# Side-chain swaps in a minibinder against a ClpX-type ZB domain-containing protein

The target is a ClpX-type ZB domain-containing protein from Morganellaceae.

Target sequence: MSNSQQVATCCFFCGVKTDALYELKEDGKKKLICLLCAEQQTELFSSDATVGFFGVRKHPRKCYMLLKRAVIKALDSDDEKLQQKAHLILKKMSESSVLVEGLYGSSQREDLKIQLRQQQKLVLIDSDKQVADKVKQENDNYPDIKEWERIYQSYKGKI

Starting minibinder sequence: MSKKEKAKILKKELIEFMKNTSKIKSKDEKRDLFDELLEQADLPDEWEGIKEFLKRQAREAKTVEEVDDIIDLYYDFLYEGEQ

A model of the two together, with the target as the first chain:
């Protein structure tokens, strides 16, 4: 794993600093992105995923990618209360798929590939197991699970 | 009438609702007014589940700011629907 420390060591989309950045070449430009953003922006991983609607007005996709990373870490924790809150967030996001179905006729990733790249409020609700397992093992600068309550409160009313 | 055209009308009605309720600080009062807005809304039949989803989210809100967040979610849905 590269631990290179440059000004551009953060994920281009969500801003997380991690030891696992991947190169995405888009329109002749190179972008370094984290695995969660790569999962949504590319077709490198699972096709069996449900799409949710995350209506945060300011940078909805960026906000959700940070929230999703926090959820993955909370589910990996020994803290049963954090695990329960993470499950609640995932349940609420799963329920939001009704909005996606209303807008586009489907909430399946396979049917929404173009929209997922273009529509800032559409997000992959959960991650493929392989992706989630790798994210758990990353050395990243995201606040540890002790700050989960602040993150949860910041987003809980927005799904 | 198309879903796109209905979304435009519903969004206009929502904008007026937001203006008329902007100074309400009571969570319960704003939630009840929003619930009534959704009940009176002429939604396409296929969006009935969306109405119930929004009503449930507003009932689960713990602050007036959280109710405002659900109202904003409905606005964002309608904005996307009119595109």
């Amino acid at each position: 794993m590269s631990n290179s420390q440059q000004v551009a060591t953060c994920c281009f989309f969500c801003g997380v600093k991690t030891d696992a950045l991947y190169e995405l070449k888009e329109d002749g430009k190179k972008k370094l992105i984290c695995l969660l953003c790569a999962e949504q922006q590319t077709e490198l991983f699972s096709s069996d995923a449900t799409v949710g609607f995350f209506g945060v007005r300011k940078h909805p996709r960026k906000c959700y990618m940070l929230l999703k990373r926090a959820v993955i870490k909370a589910l990996d924790s020994d803290d049963e209360k954090l695990q329960q809150k993470a499950h609640l967030i995932l349940k609420k996001m799963s329920e939001s798929s009704v909005l996606v179905e209303g807008l586009y006729g489907s909430s399946q990733r396979e049917d929404l590939k173009i929209q997922l790249r273009q529509q800032q409020k559409l997000v992959l609700i959960d991650s493929d197991k392989q992706v989630a397992d790798k994210v758990k093992q990353e050395n990243d600068n995201y606040p540890d699970i002790k700050e989960w309550e602040r993150i949860y409160q910041s987003y809980k009313g927005k799904i | 009438m198309s879903k796109k055209e209905k979304a435009k009308i519903l969004k206009k009605e929502l904008i007026e609702f937001m203006k008329n309720t902007s100074k309400i600080k009571s969570k319960d009062e704003k939630r009840d007014l929003f619930d009534e807005l959704l009940e009176q809304a002429d939604l396409p039949d296929e969006w009935e589940g969306i109405k119930e989803f929004l009503k449930r989210q507003a009932r689960e809100a713990k602050t007036v700011e959280e109710v405002d967040d659900i109202i904003d979610l409905y606005y964002d849905f309608l904005y996307e629907g009119e595109q």

All structures and outcomes here are computer predictions, untested by experiment.

## 1. G49W/I50F

Does G49W/I50F compromise binding?

Yes, predicted binding suffers greatly. In binder helix 3, I50 rests against target V98 and L99, while G49 grazes V98. With two aromatic rings added, the binder has no reliable placement, perhaps because they crowd the target helix. The starting design remains the baseline, the best design so far.

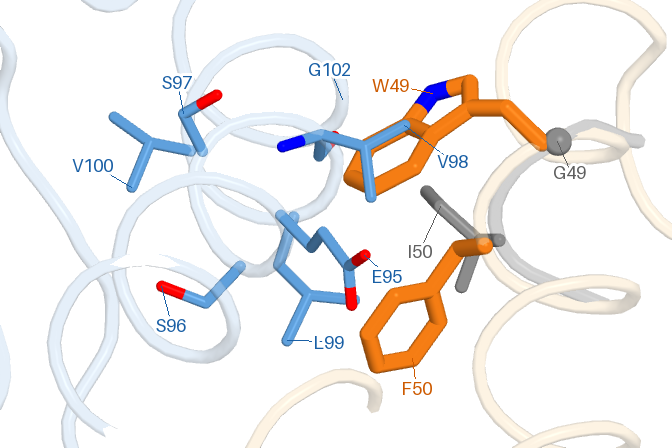
G49W/I50F overlaid on the earlier pose near target V98 and L99, with old side chains gray, new ones orange and target residues blue. Throughout, dashed lines are the polar contacts of just the one model drawn; only those that persist from model to model count as bonds in the text.

## 2. Y75D/E80V

What is the expected effect of Y75D/E80V on binding?

It is expected to enhance binding greatly. In binder helix 4, D75 forms a salt bridge with target R57, where tyrosine offers only packing. V80 gives up glutamate's salt bridge to target K121, keeps contact with target F53 and L103, and adds Q119. Valine plausibly suits this largely hydrophobic patch, though neither swap can be credited alone. Both enter the baseline.

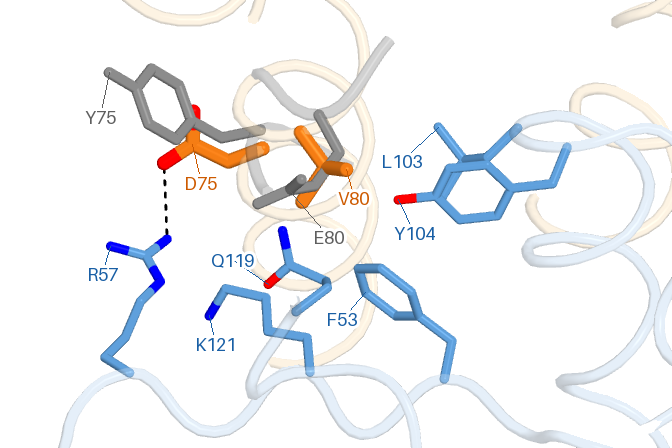
Y75D/E80V with target F53, R57, L103, Q119 and K121.

## 3. V80A

Weaker or stronger: the binder with V80A?

Weaker, by prediction. Of valine's three target partners, F53, L103 and Q119, alanine reaches only L103, and binder D76 also loses touch with target G55. A lone methyl group seems too small to cover the patch, so V80 stays.

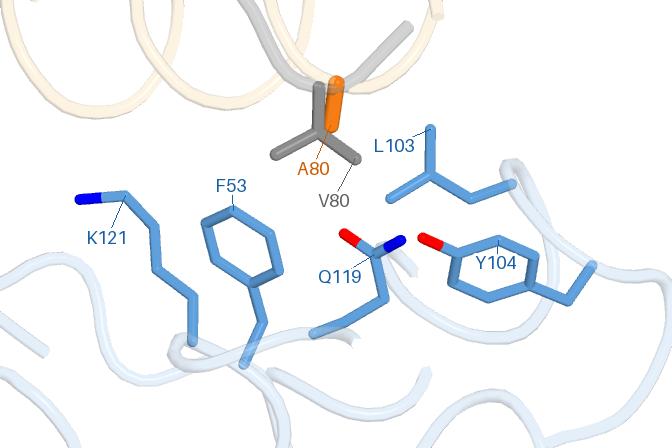
V80A beside target F53, L103 and Q119.

## 4. Q57F/F77M

Is binding compromised by Q57F/F77M?

Yes, modelled binding falls sharply. In the baseline, Q57 of binder helix 3 hydrogen-bonds to target E95, and F77 of helix 4 lies against target L99 and L103. Phenylalanine cannot supply that side-chain hydrogen bond, and methionine is more flexible than the ring it replaces. Either could matter, but the variant's placement is too uncertain to tell, and both are dropped.

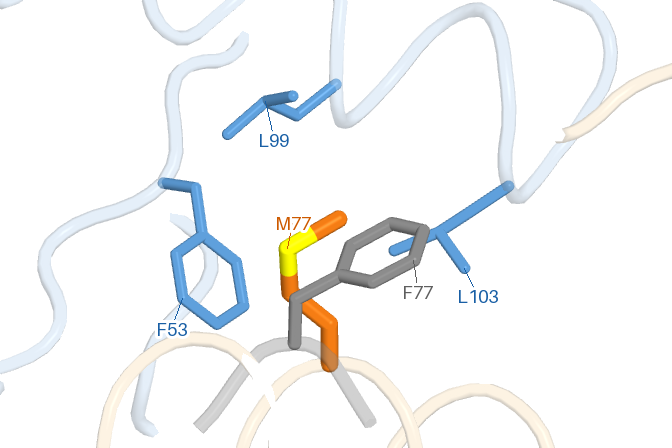
The F77M swap near target F53, L99 and L103.

## 5. D76I/V80K

How is D76I/V80K expected to affect binding?

It is expected to diminish binding greatly. D76, in binder helix 4, touches target F53 and G55 and forms salt bridges with target R57 and K121. Isoleucine removes that negative charge, while lysine brings a positive one to valine's hydrophobic patch. Both plausibly suit this surface poorly. No dependable complex emerges, and the baseline holds.

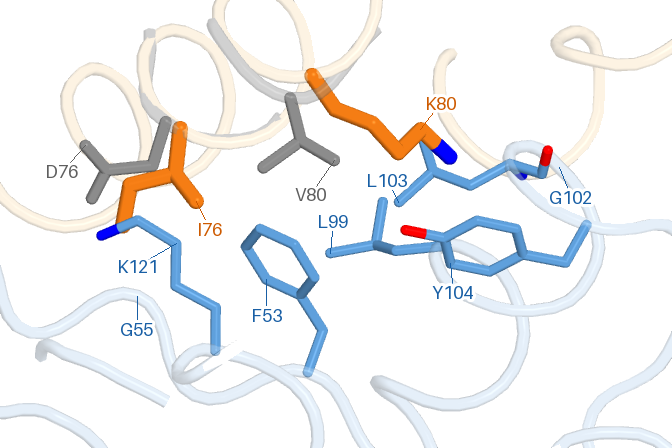
D76I/V80K overlaid on the earlier pose near target F53, G55, L103 and K121.

## 6. W47F/F53Y

Is the binder weaker or stronger with W47F/F53Y?

Much weaker in the prediction, with no convincing bound arrangement. W47, in a binder loop, sits against target G102 and hydrogen-bonds to its backbone. Binder F53, in helix 3, contacts target E95, S96, V98 and L99. The swaps remove tryptophan's ring NH and add a hydroxyl to a packed ring. Their effects cannot be separated, and neither is kept.

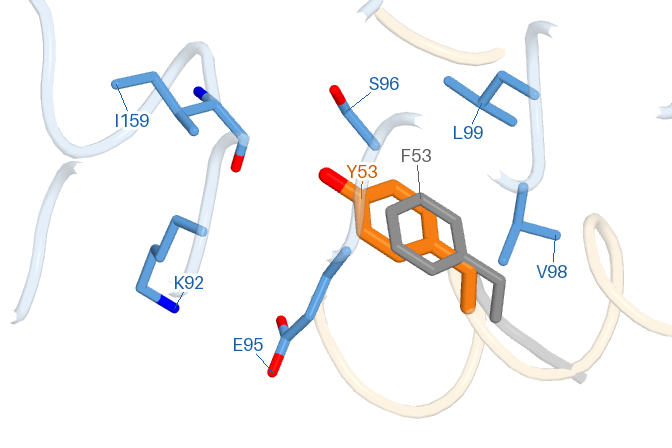
The binder's F53Y swap near target E95, S96, V98 and L99.

## 7. W47Y

Does W47Y alone impair binding?

Yes, predicted binding is severely impaired, and the binder cannot be placed with confidence. Tyrosine can donate a hydrogen bond, but its shape probably cannot reproduce tryptophan's combination of bonding and packing at target G102. An aromatic ring alone appears insufficient, so the baseline retains W47.

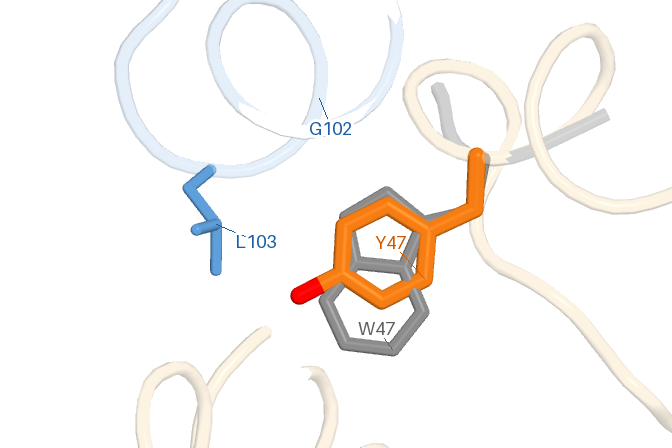
W47Y beside target G102 and L103.

## 8. R56S/D76V

What should R56S/D76V do to binding?

It is predicted to reduce binding greatly, and the binder sits differently. R56, in binder helix 3, only brushes target E95, and serine finds no lasting partner. V76 lacks aspartate's salt bridges and lies against another surface, target A70, L82, K85 and I89. Losing the charged anchor may explain the move, though two swaps are involved. Neither is carried forward.

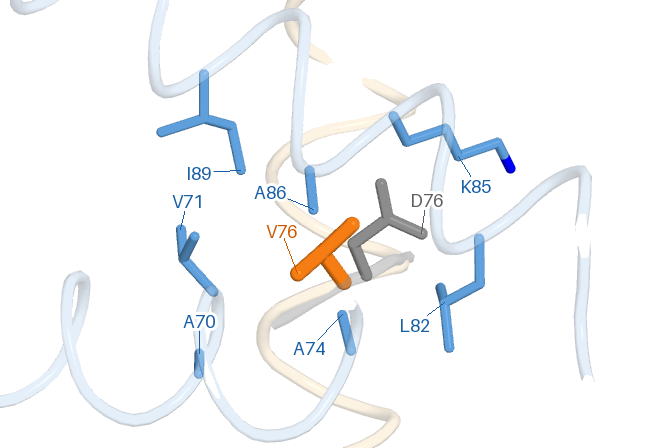
D76V near target A70, L82, K85 and I89, with the old binder overlaid on the new pose.

## 9. D76Y

Weaker or stronger: the binder carrying D76Y?

Far weaker, as modelled, and without a trustworthy placement. This single swap isolates binder position 76. The likely reason is that a bulky, neutral ring cannot replace a small carboxylate paired with target R57 and K121. D76 stays.

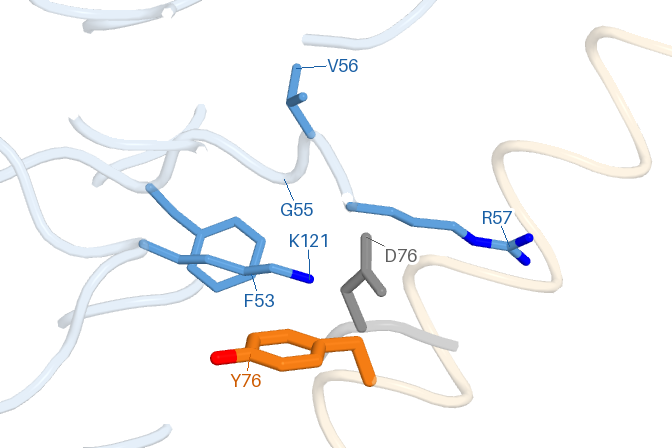
D76Y with target F53, G55, R57 and K121.

## 10. D76Q/G81P

Does binding suffer with D76Q/G81P?

Yes, the predicted loss is large, and the bound arrangement is uncertain. Glutamine is polar but lacks the charge for aspartate's salt bridges. Binder G81 only skims target L103, and proline there could distort the end of helix 4. Either swap may contribute, and the baseline is unchanged.

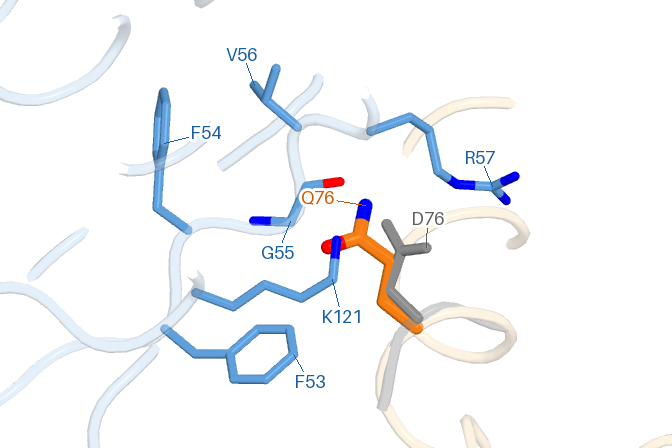
D76Q overlaid on the earlier pose near target F53, G55, R57 and K121.

## 11. D69N

What effect on binding is expected from D69N?

It is expected to enhance binding. Aspartate and asparagine at this site in binder helix 4 both lie against target K158, so the contacts do not explain the gain. The swap removes a charge with little change in size, and N69 joins the baseline.

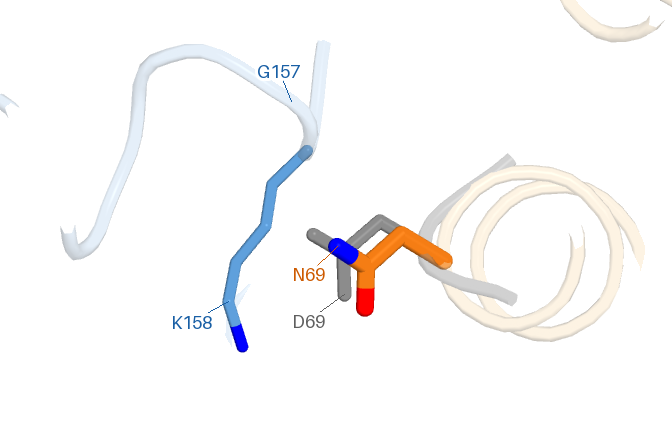
D69N beside target G157 and K158.

## 12. I50W/L73W

Does I50W/L73W make the binder weaker or stronger?

Much weaker, according to the prediction. Binder I50 meets target V98 and L99, while L73, in helix 4, meets target F53 and L99. Two tryptophans may overfill the space around that shared leucine, although there is no reliable complex to confirm it. Both swaps are discarded.

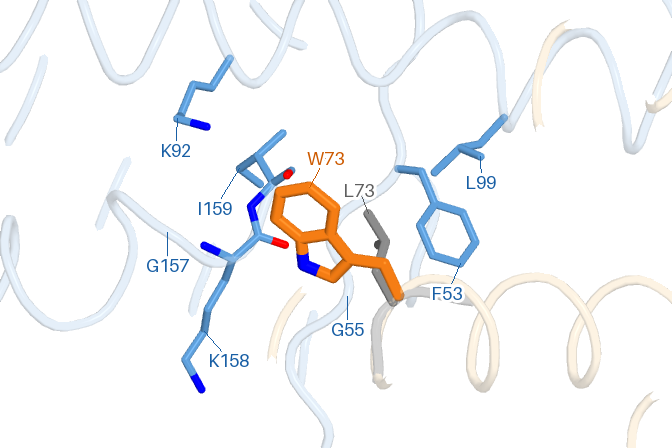
L73W overlaid on the earlier pose near target F53, K92 and L99.

## 13. G81L

Does G81L compromise binding?

Yes, predicted binding declines. Leucine makes fuller contact with target L103 than glycine does, but binder W47 loses both its hydrogen bond and its packing at target G102. Binder N69 also trades contact with target K158 for a hydrogen bond to K156. The local gain seems to cost a more valuable anchor, so G81 stays.

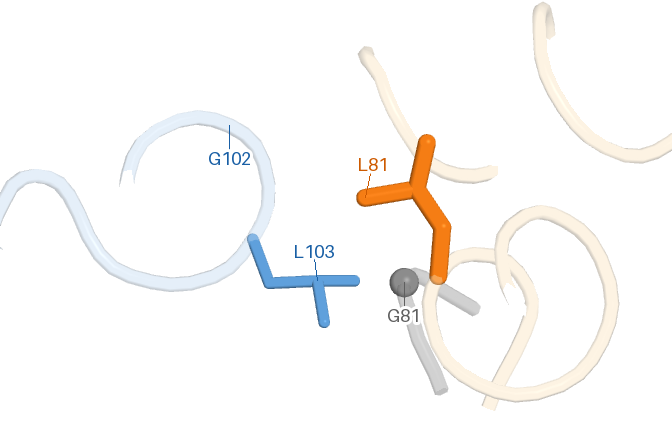
G81L beside target G102 and L103.

## 14. E66D/F77M

How should E66D/F77M affect binding?

It is expected to diminish binding greatly. In binder helix 4, the shorter D66 loses glutamate's faint contact with target K156 and G157, while M77 keeps target L103 but loses L99. Elsewhere, binder I50 shifts from target V98 to G102, binder W47 gains target L103, and binder N69 leaves target K158. Thinner packing at position 77 may contribute, but it is not isolated. The baseline stands.

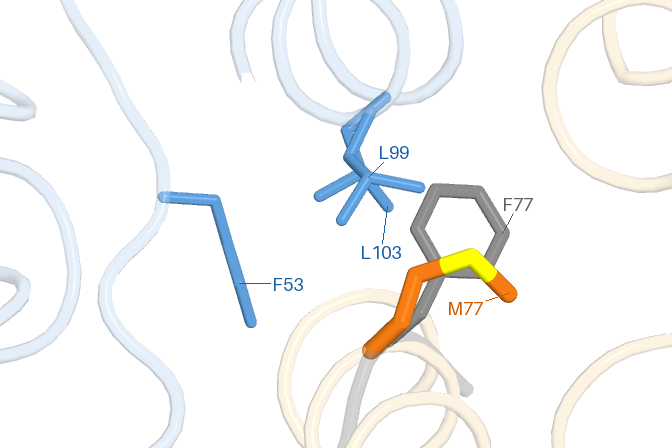
F77M with target F53, L99 and L103.

## 15. D75Y/F77V

Weaker or stronger: the binder with D75Y/F77V?

Stronger, by prediction. Restoring binder Y75 exchanges the salt bridge with target R57 for packing against R57 and I159. V77 keeps target L99 and L103 and adds F53, suggesting that a compact, branched side chain fits well. The shifts at binder W47, I50 and N69 match those in variant 14, so they alone cannot explain the gain. Both swaps enter the baseline, their separate contributions unknown.

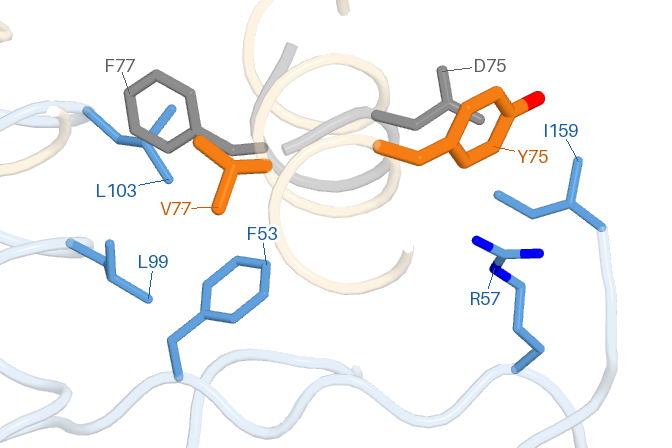
D75Y/F77V with target F53, R57, L99, L103 and I159.

## 16. G49F/I50H

Is binding impaired by G49F/I50H?

Yes, computed binding drops steeply. Binder F49, like glycine, only grazes target V98. H50 retains isoleucine's contacts with target L99 and G102 and even hydrogen-bonds to the L99 backbone. The contacts leave the loss unexplained, though burying a polar ring or adding bulk could be costly. Neither swap is kept.

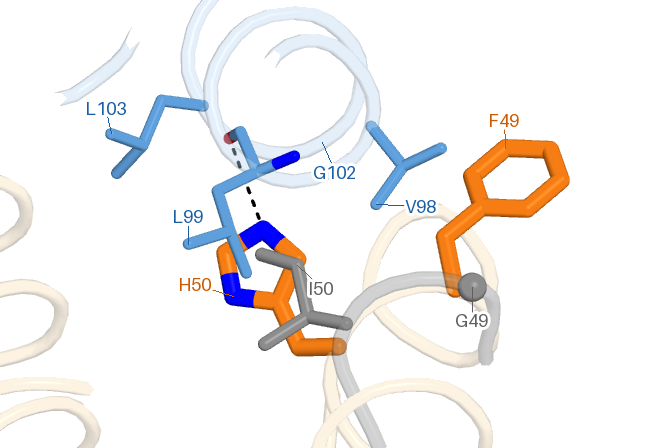
G49F/I50H near target V98, L99, G102 and L103.

## The best design and what this target wants

Variant 15 is the best overall, differing from the start by D69N/F77V/E80V. Its predicted binding is far better than the starting design's, and its interface is modelled with confidence.

Final sequence: MSKKEKAKILKKELIEFMKNTSKIKSKDEKRDLFDELLEQADLPDEWEGIKEFLKRQAREAKTVEEVDNIIDLYYDVLYVGEQ

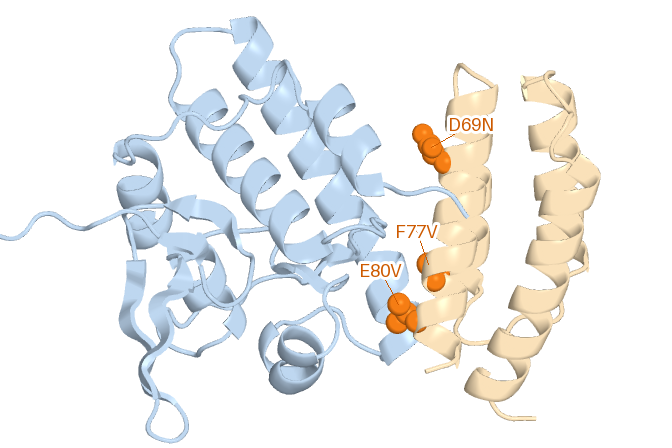
The final complex, with the target pale blue, the binder pale orange and the side chains changed by D69N/F77V/E80V as orange spheres.

The predictions favor a binder that covers target F53, L99 and L103 with hydrophobic side chains, supplied by binder I50 and F53 in helix 3 and L73, V77 and V80 in helix 4. Moderate size appears useful: valine beats alanine at 80, while every paired variant placing a ring at 49, 50 or 73 fares much worse.

They also favor two specific anchors: tryptophan at binder 47, bonding to the backbone of target G102, and aspartate at binder 76, beside the positive target residues R57 and K121. Asparagine is preferred to aspartate at binder 69 for unclear reasons, and both tyrosine and aspartate at 75 appear in improved variants.

The predictions argue against replacing either anchor, putting leucine at binder 81 or, less certainly, using methionine at 77. An added contact does not by itself improve predicted binding, especially when an anchor is lost in exchange.